# A nanobody against the flagellar protein FliT

The starting design is a nanobody (VHH) that the model cannot place on its target with any certainty. That target is the flagellar protein FliT from a Poribacteria bacterium, possibly a single domain of it. All structures and outcomes here are computed, and none comes from an experiment.

Target sequence: MPFTHFWIMQLLTPQSDRAPVRIEGSSDAERYRNTLNRWKAASESQITALEAADWDAFGEAMTYKDEVLVAWGREGIEVATLEKAADAATRGEWAALVEAIGELDAKAADIIQRVMAELRGSLRQFEFERRVMRSYQSLPEQVTPSYHDKKY

Starting nanobody: EVQLVESGGGLVQPGGSLRLSCAASGVTSSILLSGWFRQAPGKGREFVATHSNHILLIRTNYADSVKGRFTISRDNAGNSVYLQMNSLRAEDTAVYYCLFYVFVRSGSYRFPAYWGQGTQVTVSS

Here is the predicted structure of the unmutated complex.
């Protein structure tokens, strides 16, 4: 197996046993808003972690994001249905949260790419990938674990 | 519009294998997360497996009940997700739904989940 494959598998190992994430709310609309707020908070934590080079905190936030999406999936809620039923002010609130999330996650991706570019061609890039980056795991079948021509 | 086409379900004996496929069309941006949920009669929708790509990190997660038996994967283009199910048990009988979260970059950003219509898996002797 490629060496990159082994450390990606290590990154995918759960870091701790914790209570399952549950999406609170008295309505589907409230559950959706709470889900967006949880994701946004995790994205903010990731920016803080990246700025401090705290890779453990970054990875914990990644694990939490996965848990949030799993919990949201259990609700079985169709967002298009919620948006159709919501008034314009509520749709505006949701759109603003989604836009903020997109900006935070794009910023995080930019920071990561700059770090990788600075480490390119060195043993430090190998160690960086081992600690926090690159998927390979106990597979989903990965045809190519790396490089620039993934979907961007 | 995003459309999901699921396939690969069917009737299989305990200990058998099936491979589920879910192909996405109408996607104009990178798929952030894809996965499988299942629903047995009279029960809620339960998590099975996910494949996510967050901030250049690809991760897979599995429900405890399927770890070691099921494997999620995606194709090179990233528009299809698969679930290889081995060592099937009667308790795996359910309708299996694929799920895609799509990051939409043009217009307004959205955090939508798109669901397939489901494919039946029946494990019976």
């Amino acid at each position: 197996m490629p060496f990159t494959h082994f450390w990606i598998m290590q990154l995918l190992t759960p870091q701790s046993d914790r209570a399952p994430v549950r999406i609170e709310g008295s309505s589907d609309a409230e559950r959706y808003r709470n889900t967006l707020n949880r994701w946004k908070a995790a994205s903010e934590s990731q920016i803080t972690a990246l700025e401090a080079a705290d890779w453990d905190a970054f990875g914990e936030a990644m694990t939490y994001k996965d848990e949030v999406l799993v919990a949201w999936g259990r609700e079985g809620i169709e967002v298009a249905t919620l948006e159709k039923a919501a008034d314009a002010a509520t749709r505006g609130e949701w759109a603003a949260l989604v836009e903020a999330i997109g900006e935070l996650d794009a910023k995080a991706a930019d920071i990561i790419q700059r770090v990788m570019a600075e480490l390119r061609g060195s043993l430090r890039q190998f160690e960086f990938e081992r600690r926090v980056m690159r998927s390979y795991q106990s597979l989903p079948e990965q045809v190519t674990p790396s490089y620039h021509d993934k979907k961007y | 519009e995003v459309q999901l086409v699921e396939s690969g379900g069917g009737l299989v004996q305990p200990g058998g294998s099936l491979r589920l496929s879910c192909a996405a069309s109408g996607v104009t941006s990178s798929i952030l997360l894809s996965g499988w949920f299942r629903q047995a009669p009279g029960k809620g929708r339960e998590f099975v497996a996910t494949h996510s790509n967050h901030i250049l990190l690809i991760r897979t997660n599995y429900a405890d009940s399927v770890k070691g038996r099921f494997t999620i994967s995606r194709d090179n283009a990233g528009n299809s997700v698969y679930l290889q199910m081995n060592s099937l048990r009667a308790e795996d009988t359910a309708v299996y739904y694929c799920l895609f979260y799509v990051f939409v970059r043009s217009g307004s950003y959205r955090f939508p989940a798109y669901w397939g219509q489901g494919t039946q898996v029946t494990v019976s002797s």

Residues are numbered sequentially along each chain, with no antibody scheme. Mutations are always in the binder, and each variant is compared with its parent, the best design up to that point.

## Aromatic positions in CDR3 and CDR2

Y101R, in CDR3, is predicted to impair binding, and the starting design stays the parent. Neither the tyrosine nor the positively charged arginine gives a reliable placement, so contacts cannot explain the difference.

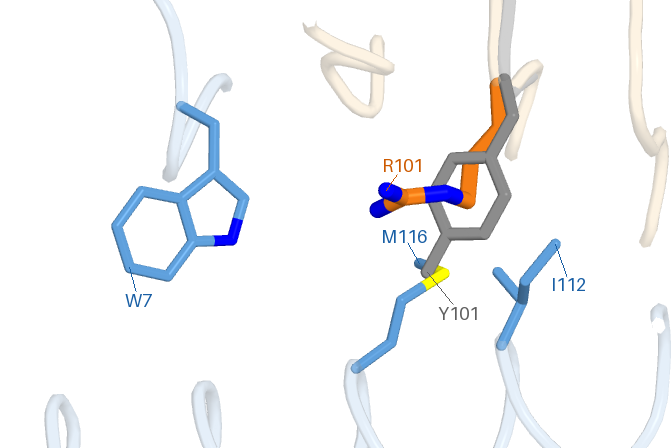
Y101R near target Trp7, Ile112 and Met116, with the old binder laid onto the new pose (old side chain gray, new one orange, target residues blue). In every panel, a dashed line is a polar contact in that particular model; the description keeps to bonds found in a majority of the models.

With I55Y, in CDR2, the nanobody is predicted to bind far more tightly, and this variant becomes the parent. Where the isoleucine version had no settled position, Tyr55 lies against target Phe58, Ala108, Ala109 and Ile112 and hydrogen bonds to Gln46, Lys65 and Asp105. Tyrosine seems well matched to this mixed site, offering a ring to the nonpolar residues and a hydroxyl to the polar ones.

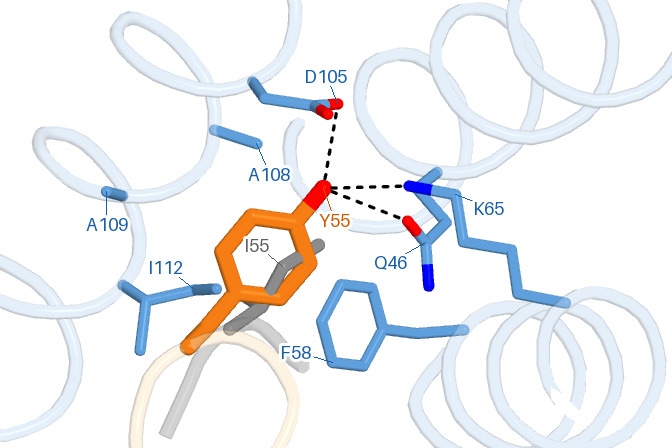
I55Y among target Gln46, Phe58, Lys65, Asp105, Ala108, Ala109 and Ile112.

Y109Q, in CDR3, is predicted to bind more weakly and is dropped. Tyr109 rests on target Trp39, Val98, Ile101 and Gly102, with hydrogen bonds to Tyr32 and Asp105. In a shifted pose, glutamine only grazes target Glu83 and Val98, probably because it lacks the ring's broad nonpolar face.

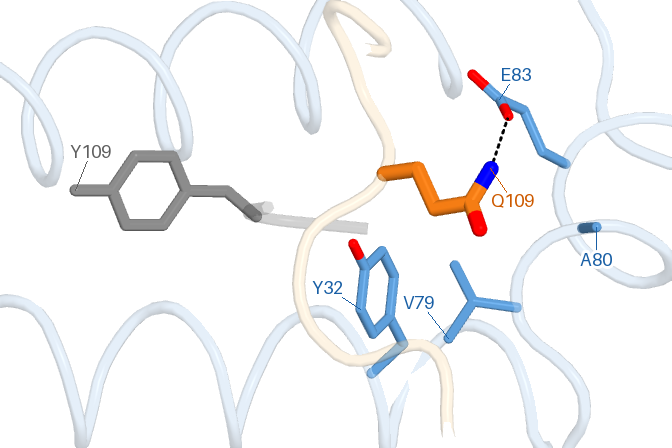
Y109Q near target Tyr32, Val79, Ala80 and Glu83, with the old binder laid onto the new pose.

F111L, also in CDR3, is predicted to impair binding severely, so the parent stands. Phe111 fits among target Thr35, Leu36, Trp39, Leu69 and Trp72, whereas leucine makes only a backbone hydrogen bond to Tyr32 as the binder shifts. Hydrophobicity alone appears insufficient: the patch seems to need a large, flat ring.

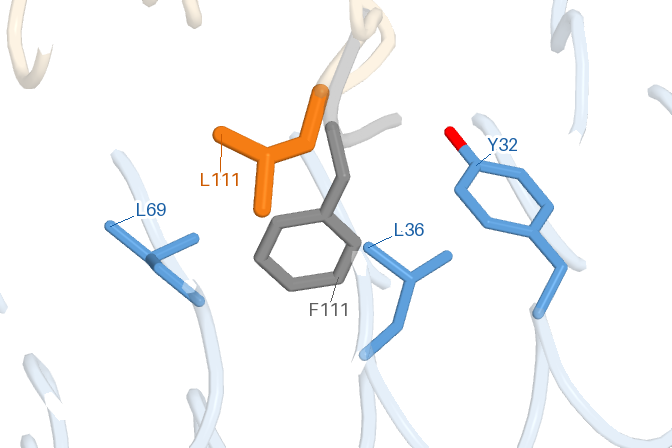
F111L near target Tyr32, Leu36 and Leu69, with the old binder laid onto the new pose.

The Y55N variant is predicted to bind much more weakly and is set aside. Asparagine still touches target Ala109 and Ile112 but loses the tyrosine's hydrogen bonds and its contact with Phe58. Although polar, it is probably too short to span the site.

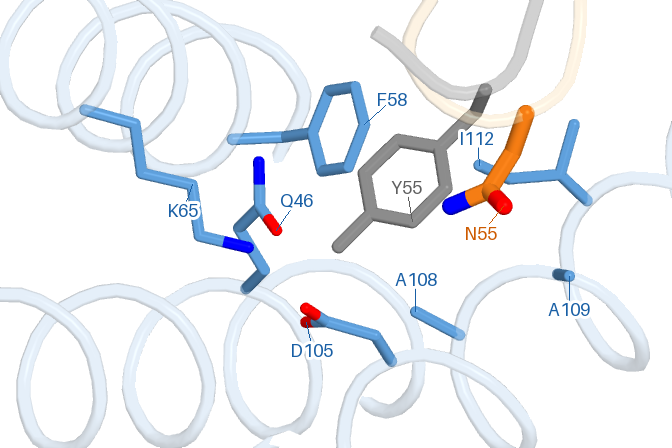
Y55N with target Gln46, Phe58, Lys65, Asp105, Ala108, Ala109 and Ile112.

Together, L57K and R59W in CDR2 and F111S in CDR3 are predicted to impair binding greatly, and the parent is kept. The variant has no dependable pose. In the parent, Leu57 covers a nonpolar patch including target Phe58, Met62 and Ile112, while Arg59 hydrogen bonds to Thr63 and the backbones of Gly59 and Val132. The Phe111 ring goes too, so no single mutation can be blamed.

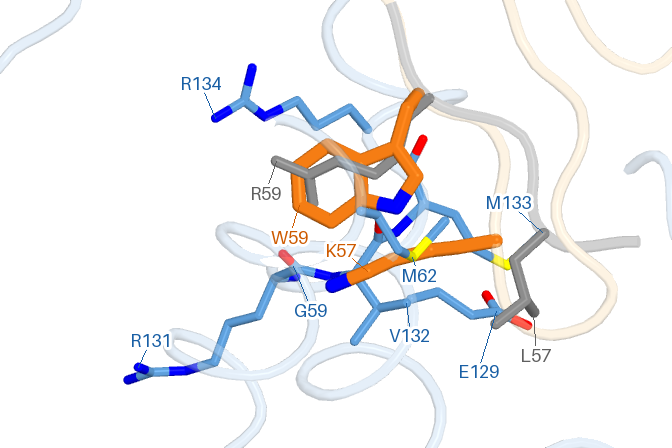
R59W and L57K near target Gly59, Met62 and Arg131 to Arg134, with the variant laid onto the parent's pose.

## The face around target Asp66, Leu69 and Tyr32

Combining H54Y in CDR2 with Y101I and A113N in CDR3 is predicted to improve binding, and all three are carried forward. His54 touched target Trp39 and hydrogen bonded to Asp66; the larger Tyr54 does both and also reaches Met62, Lys65 and Leu69. Binder Ile101 gives up the tyrosine's hydrogen bonds to the target backbone but lies against Leu69 and Trp72. Asn113 hydrogen bonds to the backbone of target Trp72, where alanine had no lasting contact. The pose shifts, and binder Arg59 gains a salt bridge with Asp66. The credit belongs to the set, since no variant separates its members.

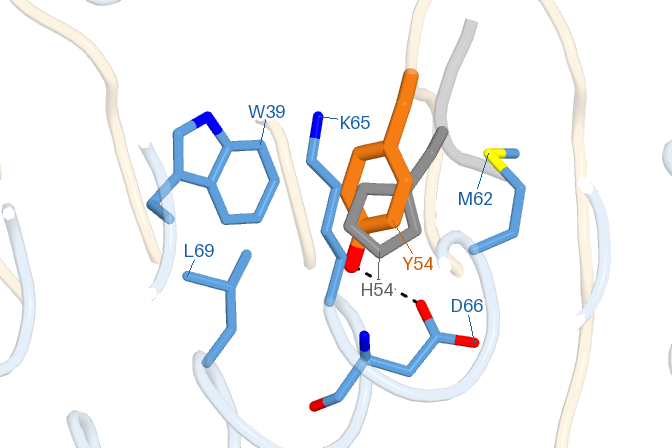
H54Y with target Trp39, Met62, Lys65, Asp66 and Leu69.

R110G, in CDR3, is predicted to bind more tightly and becomes the parent. Arginine's contact with target Val79 and its salt bridge with Glu83 give way to a hydrogen bond from the glycine backbone to Tyr32. Binder Ser108 also gains a backbone bond to Tyr32, and binder Arg105 engages Gly102 and Glu103. Removing the side chain may let the loop settle in a way that outweighs the salt bridge.

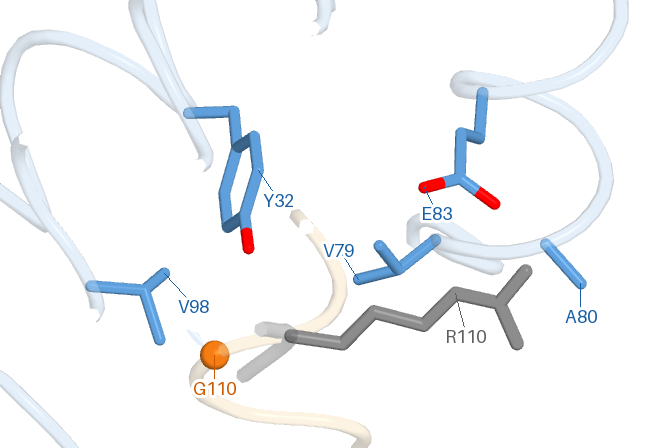
R110G near target Tyr32, Val79, Ala80, Glu83 and Val98.

## CDR1 and CDR2 beside the target's tail

S30V, in CDR1, leaves predicted binding about the same and is not adopted. Serine has no steady partner, while valine touches Tyr152, the target's last residue. A contact with a possibly mobile chain end may be worth little.

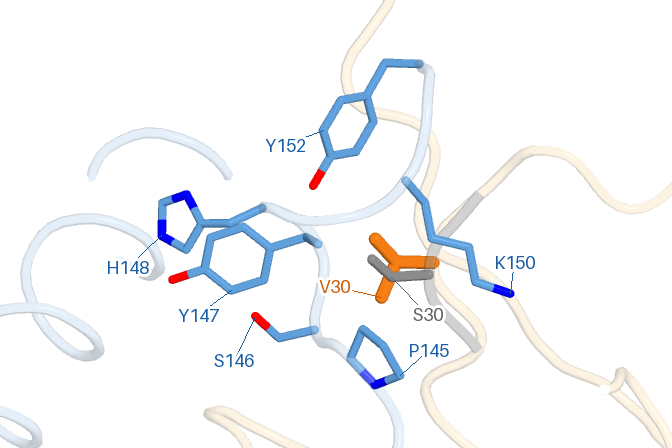
S30V near the target's tail, including Tyr147, His148 and Tyr152.

L56G, in CDR2, makes little difference to predicted binding, and the parent keeps its leucine. The pose shifts, but neither residue has a persistent target contact, which suggests this side chain contributes little.

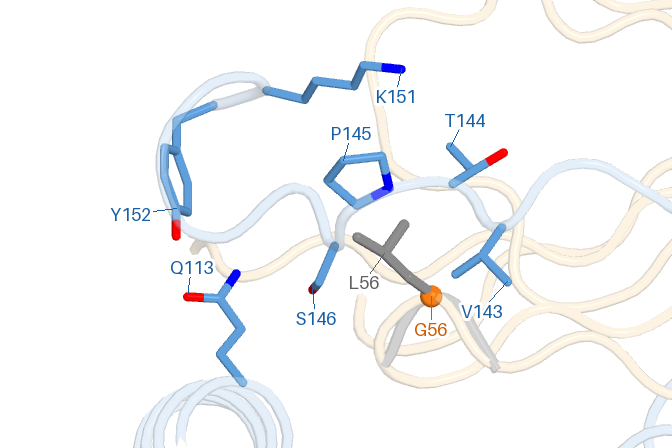
L56G near target Gln113, Val143 to Ser146, Lys151 and Tyr152.

## The CDR3 turn and the CDR2 patch

G110L is predicted to impair binding, so glycine stays. Leucine keeps the backbone bond to target Tyr32 and adds contacts with Leu36, Val98 and Ile101. However, the pose shifts and binder Phe103 loses target Val98, Ile101 and Gly102. The new side chain appears to gain its contacts at the ring's expense.

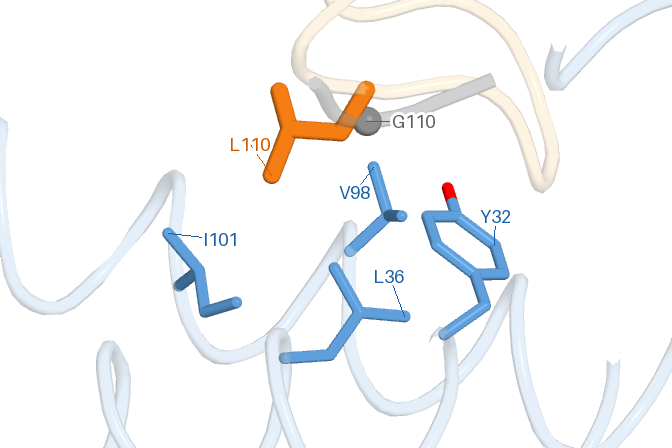
G110L with target Tyr32, Leu36, Val98 and Ile101.

A variant carrying S30T, L56F and F111S is predicted to bind far more weakly and is discarded. Thr30, like serine, has no steady contact, and Phe56 only brushes target Gln113 and Met133. Ser111 touches target Val79 in place of the ring's seat on Leu36, Trp39, Leu69 and Ile101. That loss is the likeliest cause, given F111L and the tolerance seen at positions 30 and 56, though it is not isolated here.

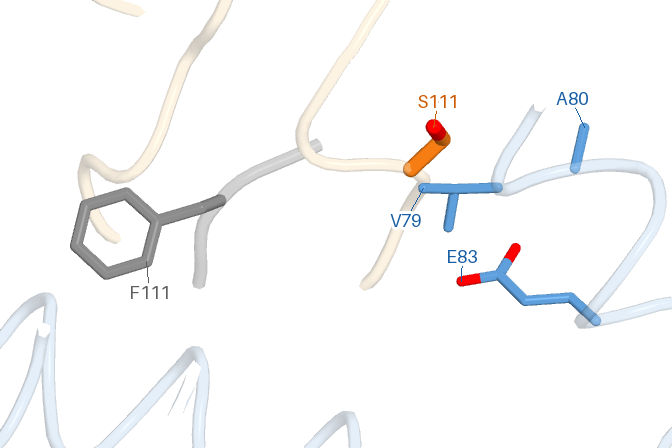
F111S near target Val79, Ala80 and Glu83, with the old binder laid onto the new pose.

With T50I, L56M and L57W, all in CDR2, predicted binding is essentially unchanged, and the parent remains. Ile50 lies against target Asp66 and Val70, where threonine hardly reached Val70, and Met56 finds Tyr152. Trp57 keeps target Phe58 and Met62 but trades Ile112 and Met133 for Tyr147, while binder Arg59 loses its bond to the Val132 backbone. Gains and losses may cancel.

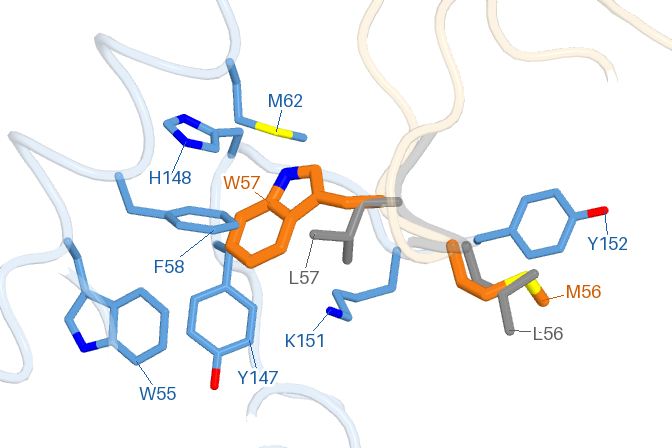
L57W and L56M with target Trp55, Phe58, Met62, Tyr147 and Tyr152.

The CDR3 mutations I101T, G110Y and N113L are predicted to impair binding sharply, and none is kept. The binder adopts a different pose. Thr101 meets target Trp39 instead of Leu69, Tyr110 loses the bond to Tyr32 and just skims Val98, and Leu113 touches Trp72 without the bond Asn113 makes to the Ile77 backbone. Bulk at 110 may contribute, but the effects cannot be separated.

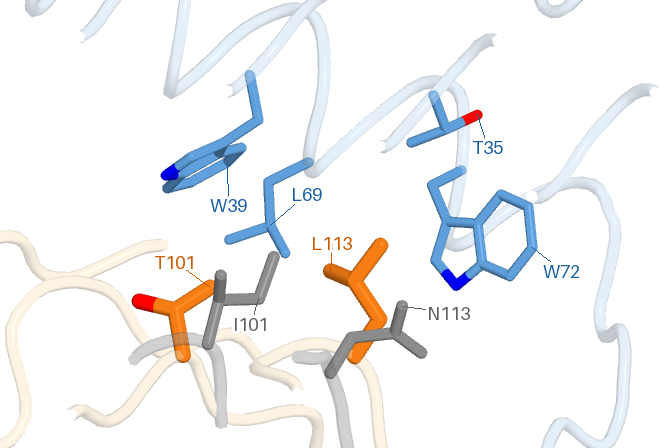
N113L and I101T near target Thr35, Trp39, Leu69 and Trp72, with the old binder laid onto the new pose.

L33S in CDR1, with S108W and Y109H in CDR3, gives a variant that is predicted to bind more weakly and is not retained. Ser33 keeps only a faint version of leucine's contact with target Leu69. Trp108 spreads onto target Val79, Leu82 and Arg91 but lacks serine's hydrogen bond to Glu83, and His109 touches Val79 instead of Glu83. Binder Ser52 also loses its bond to Asp66. The extra surface does not seem to repay these losses.

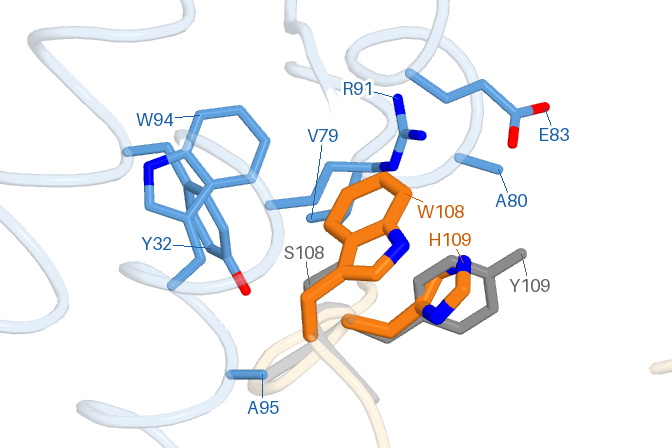
S108W and Y109H with target Tyr32, Val79, Glu83, Arg91 and Trp94.

For Y55T and R59P in CDR2 plus F103I in CDR3, predicted binding is much weaker, and the parent holds. In a different pose, Thr55 has no stable partner, Pro59 lacks arginine's bonds to target Thr63 and Asp66, and Ile103 meets target Trp55 instead of Val98, Ile101 and Gly102. Y55N suggests that losing the tyrosine could be enough, though the other mutations may add to it.

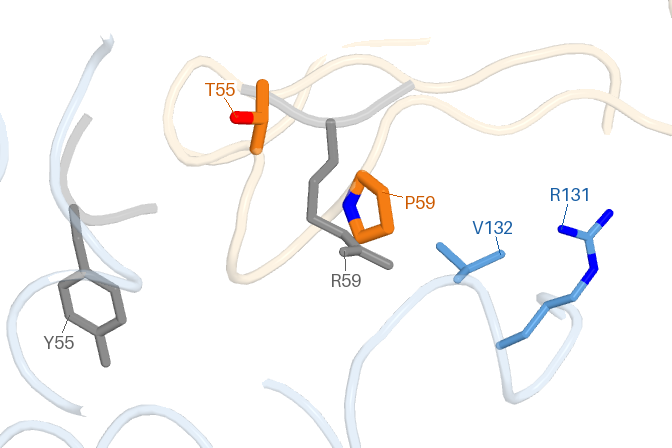
Y55T and R59P near target Arg131 and Val132, with the old binder laid onto the new pose.

L57R in CDR2, with R105Y and Y109E in CDR3, is predicted to impair binding heavily and is not taken forward. Arg57 brings charge to a nonpolar patch and retains only target Met62. Tyr105 hydrogen bonds to target Tyr152 but forfeits arginine's salt bridge with Glu99. Glu109 loses the backbone bond to Tyr32 and sits near the like-charged target Glu83. Any of these mismatches could contribute.

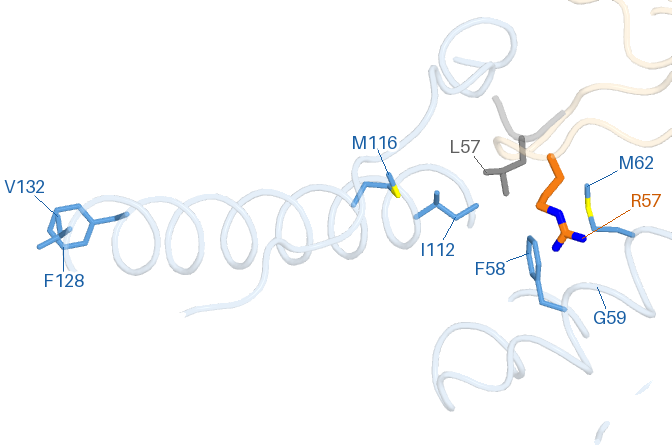
L57R near target Phe58, Met62, Ile112, Met116 and Val132.

G110P is predicted to bind more weakly, leaving glycine in place. Proline touches target Tyr32, Leu36 and Val98, but the backbone bond to Tyr32 disappears, perhaps because proline has no amide hydrogen. As with G110L, binder Phe103 loses Val98, which again suggests that a side chain here disturbs the loop's fit.

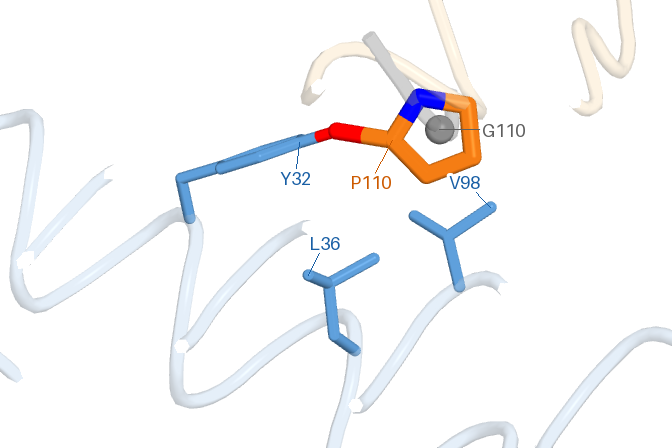
G110P with target Tyr32, Leu36 and Val98.

## What this target wants from a binder

The best design overall is the R110G variant, which also carries H54Y, I55Y, Y101I and A113N. It has a confidently modelled interface and is predicted to bind far more tightly than the starting design.

Final nanobody: EVQLVESGGGLVQPGGSLRLSCAASGVTSSILLSGWFRQAPGKGREFVATHSNYYLLIRTNYADSVKGRFTISRDNAGNSVYLQMNSLRAEDTAVYYCLFIVFVRSGSYGFPNYWGQGTQVTVSS

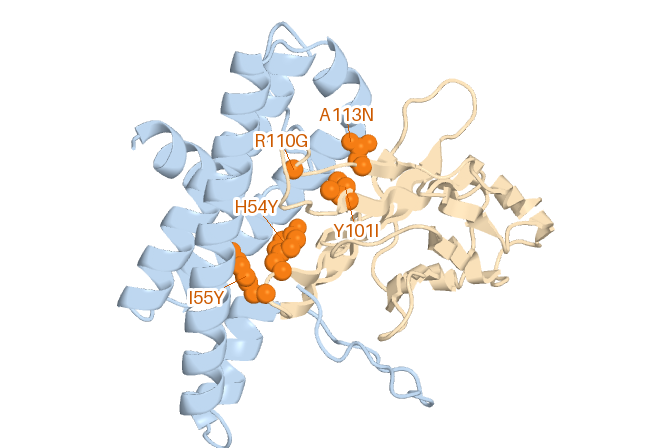
The final complex, with the target pale blue, the binder pale orange and side chains that differ from the start as orange spheres.

The predictions favor two aromatic anchors on FliT's helices. Binder Tyr55 supplies both a ring for the site around target Phe58 and Ile112 and hydrogen bonds to Gln46, Lys65 and Asp105. Binder Phe111 covers target Leu36, Trp39 and Leu69. They also favor glycine at 110, where the backbone meets target Tyr32, over arginine, leucine or proline. Tyrosine is preferred to glutamine at 109, although that comparison comes from an earlier pose.

Evidence for the other positions comes from combined mutations. It supports Tyr54, Ile101 and Asn113 as a set, a large nonpolar residue at 57, a ring at 103, and arginines at 59 and 105 to pair with target Asp66 and Glu99.

The predictions argue against shrinking either anchor or adding a side chain at 110 and, less firmly, against charge at 57 or an acid near target Glu83. Positions 30 and 56 look tolerant, and reaching for the target's tail brings no predicted gain.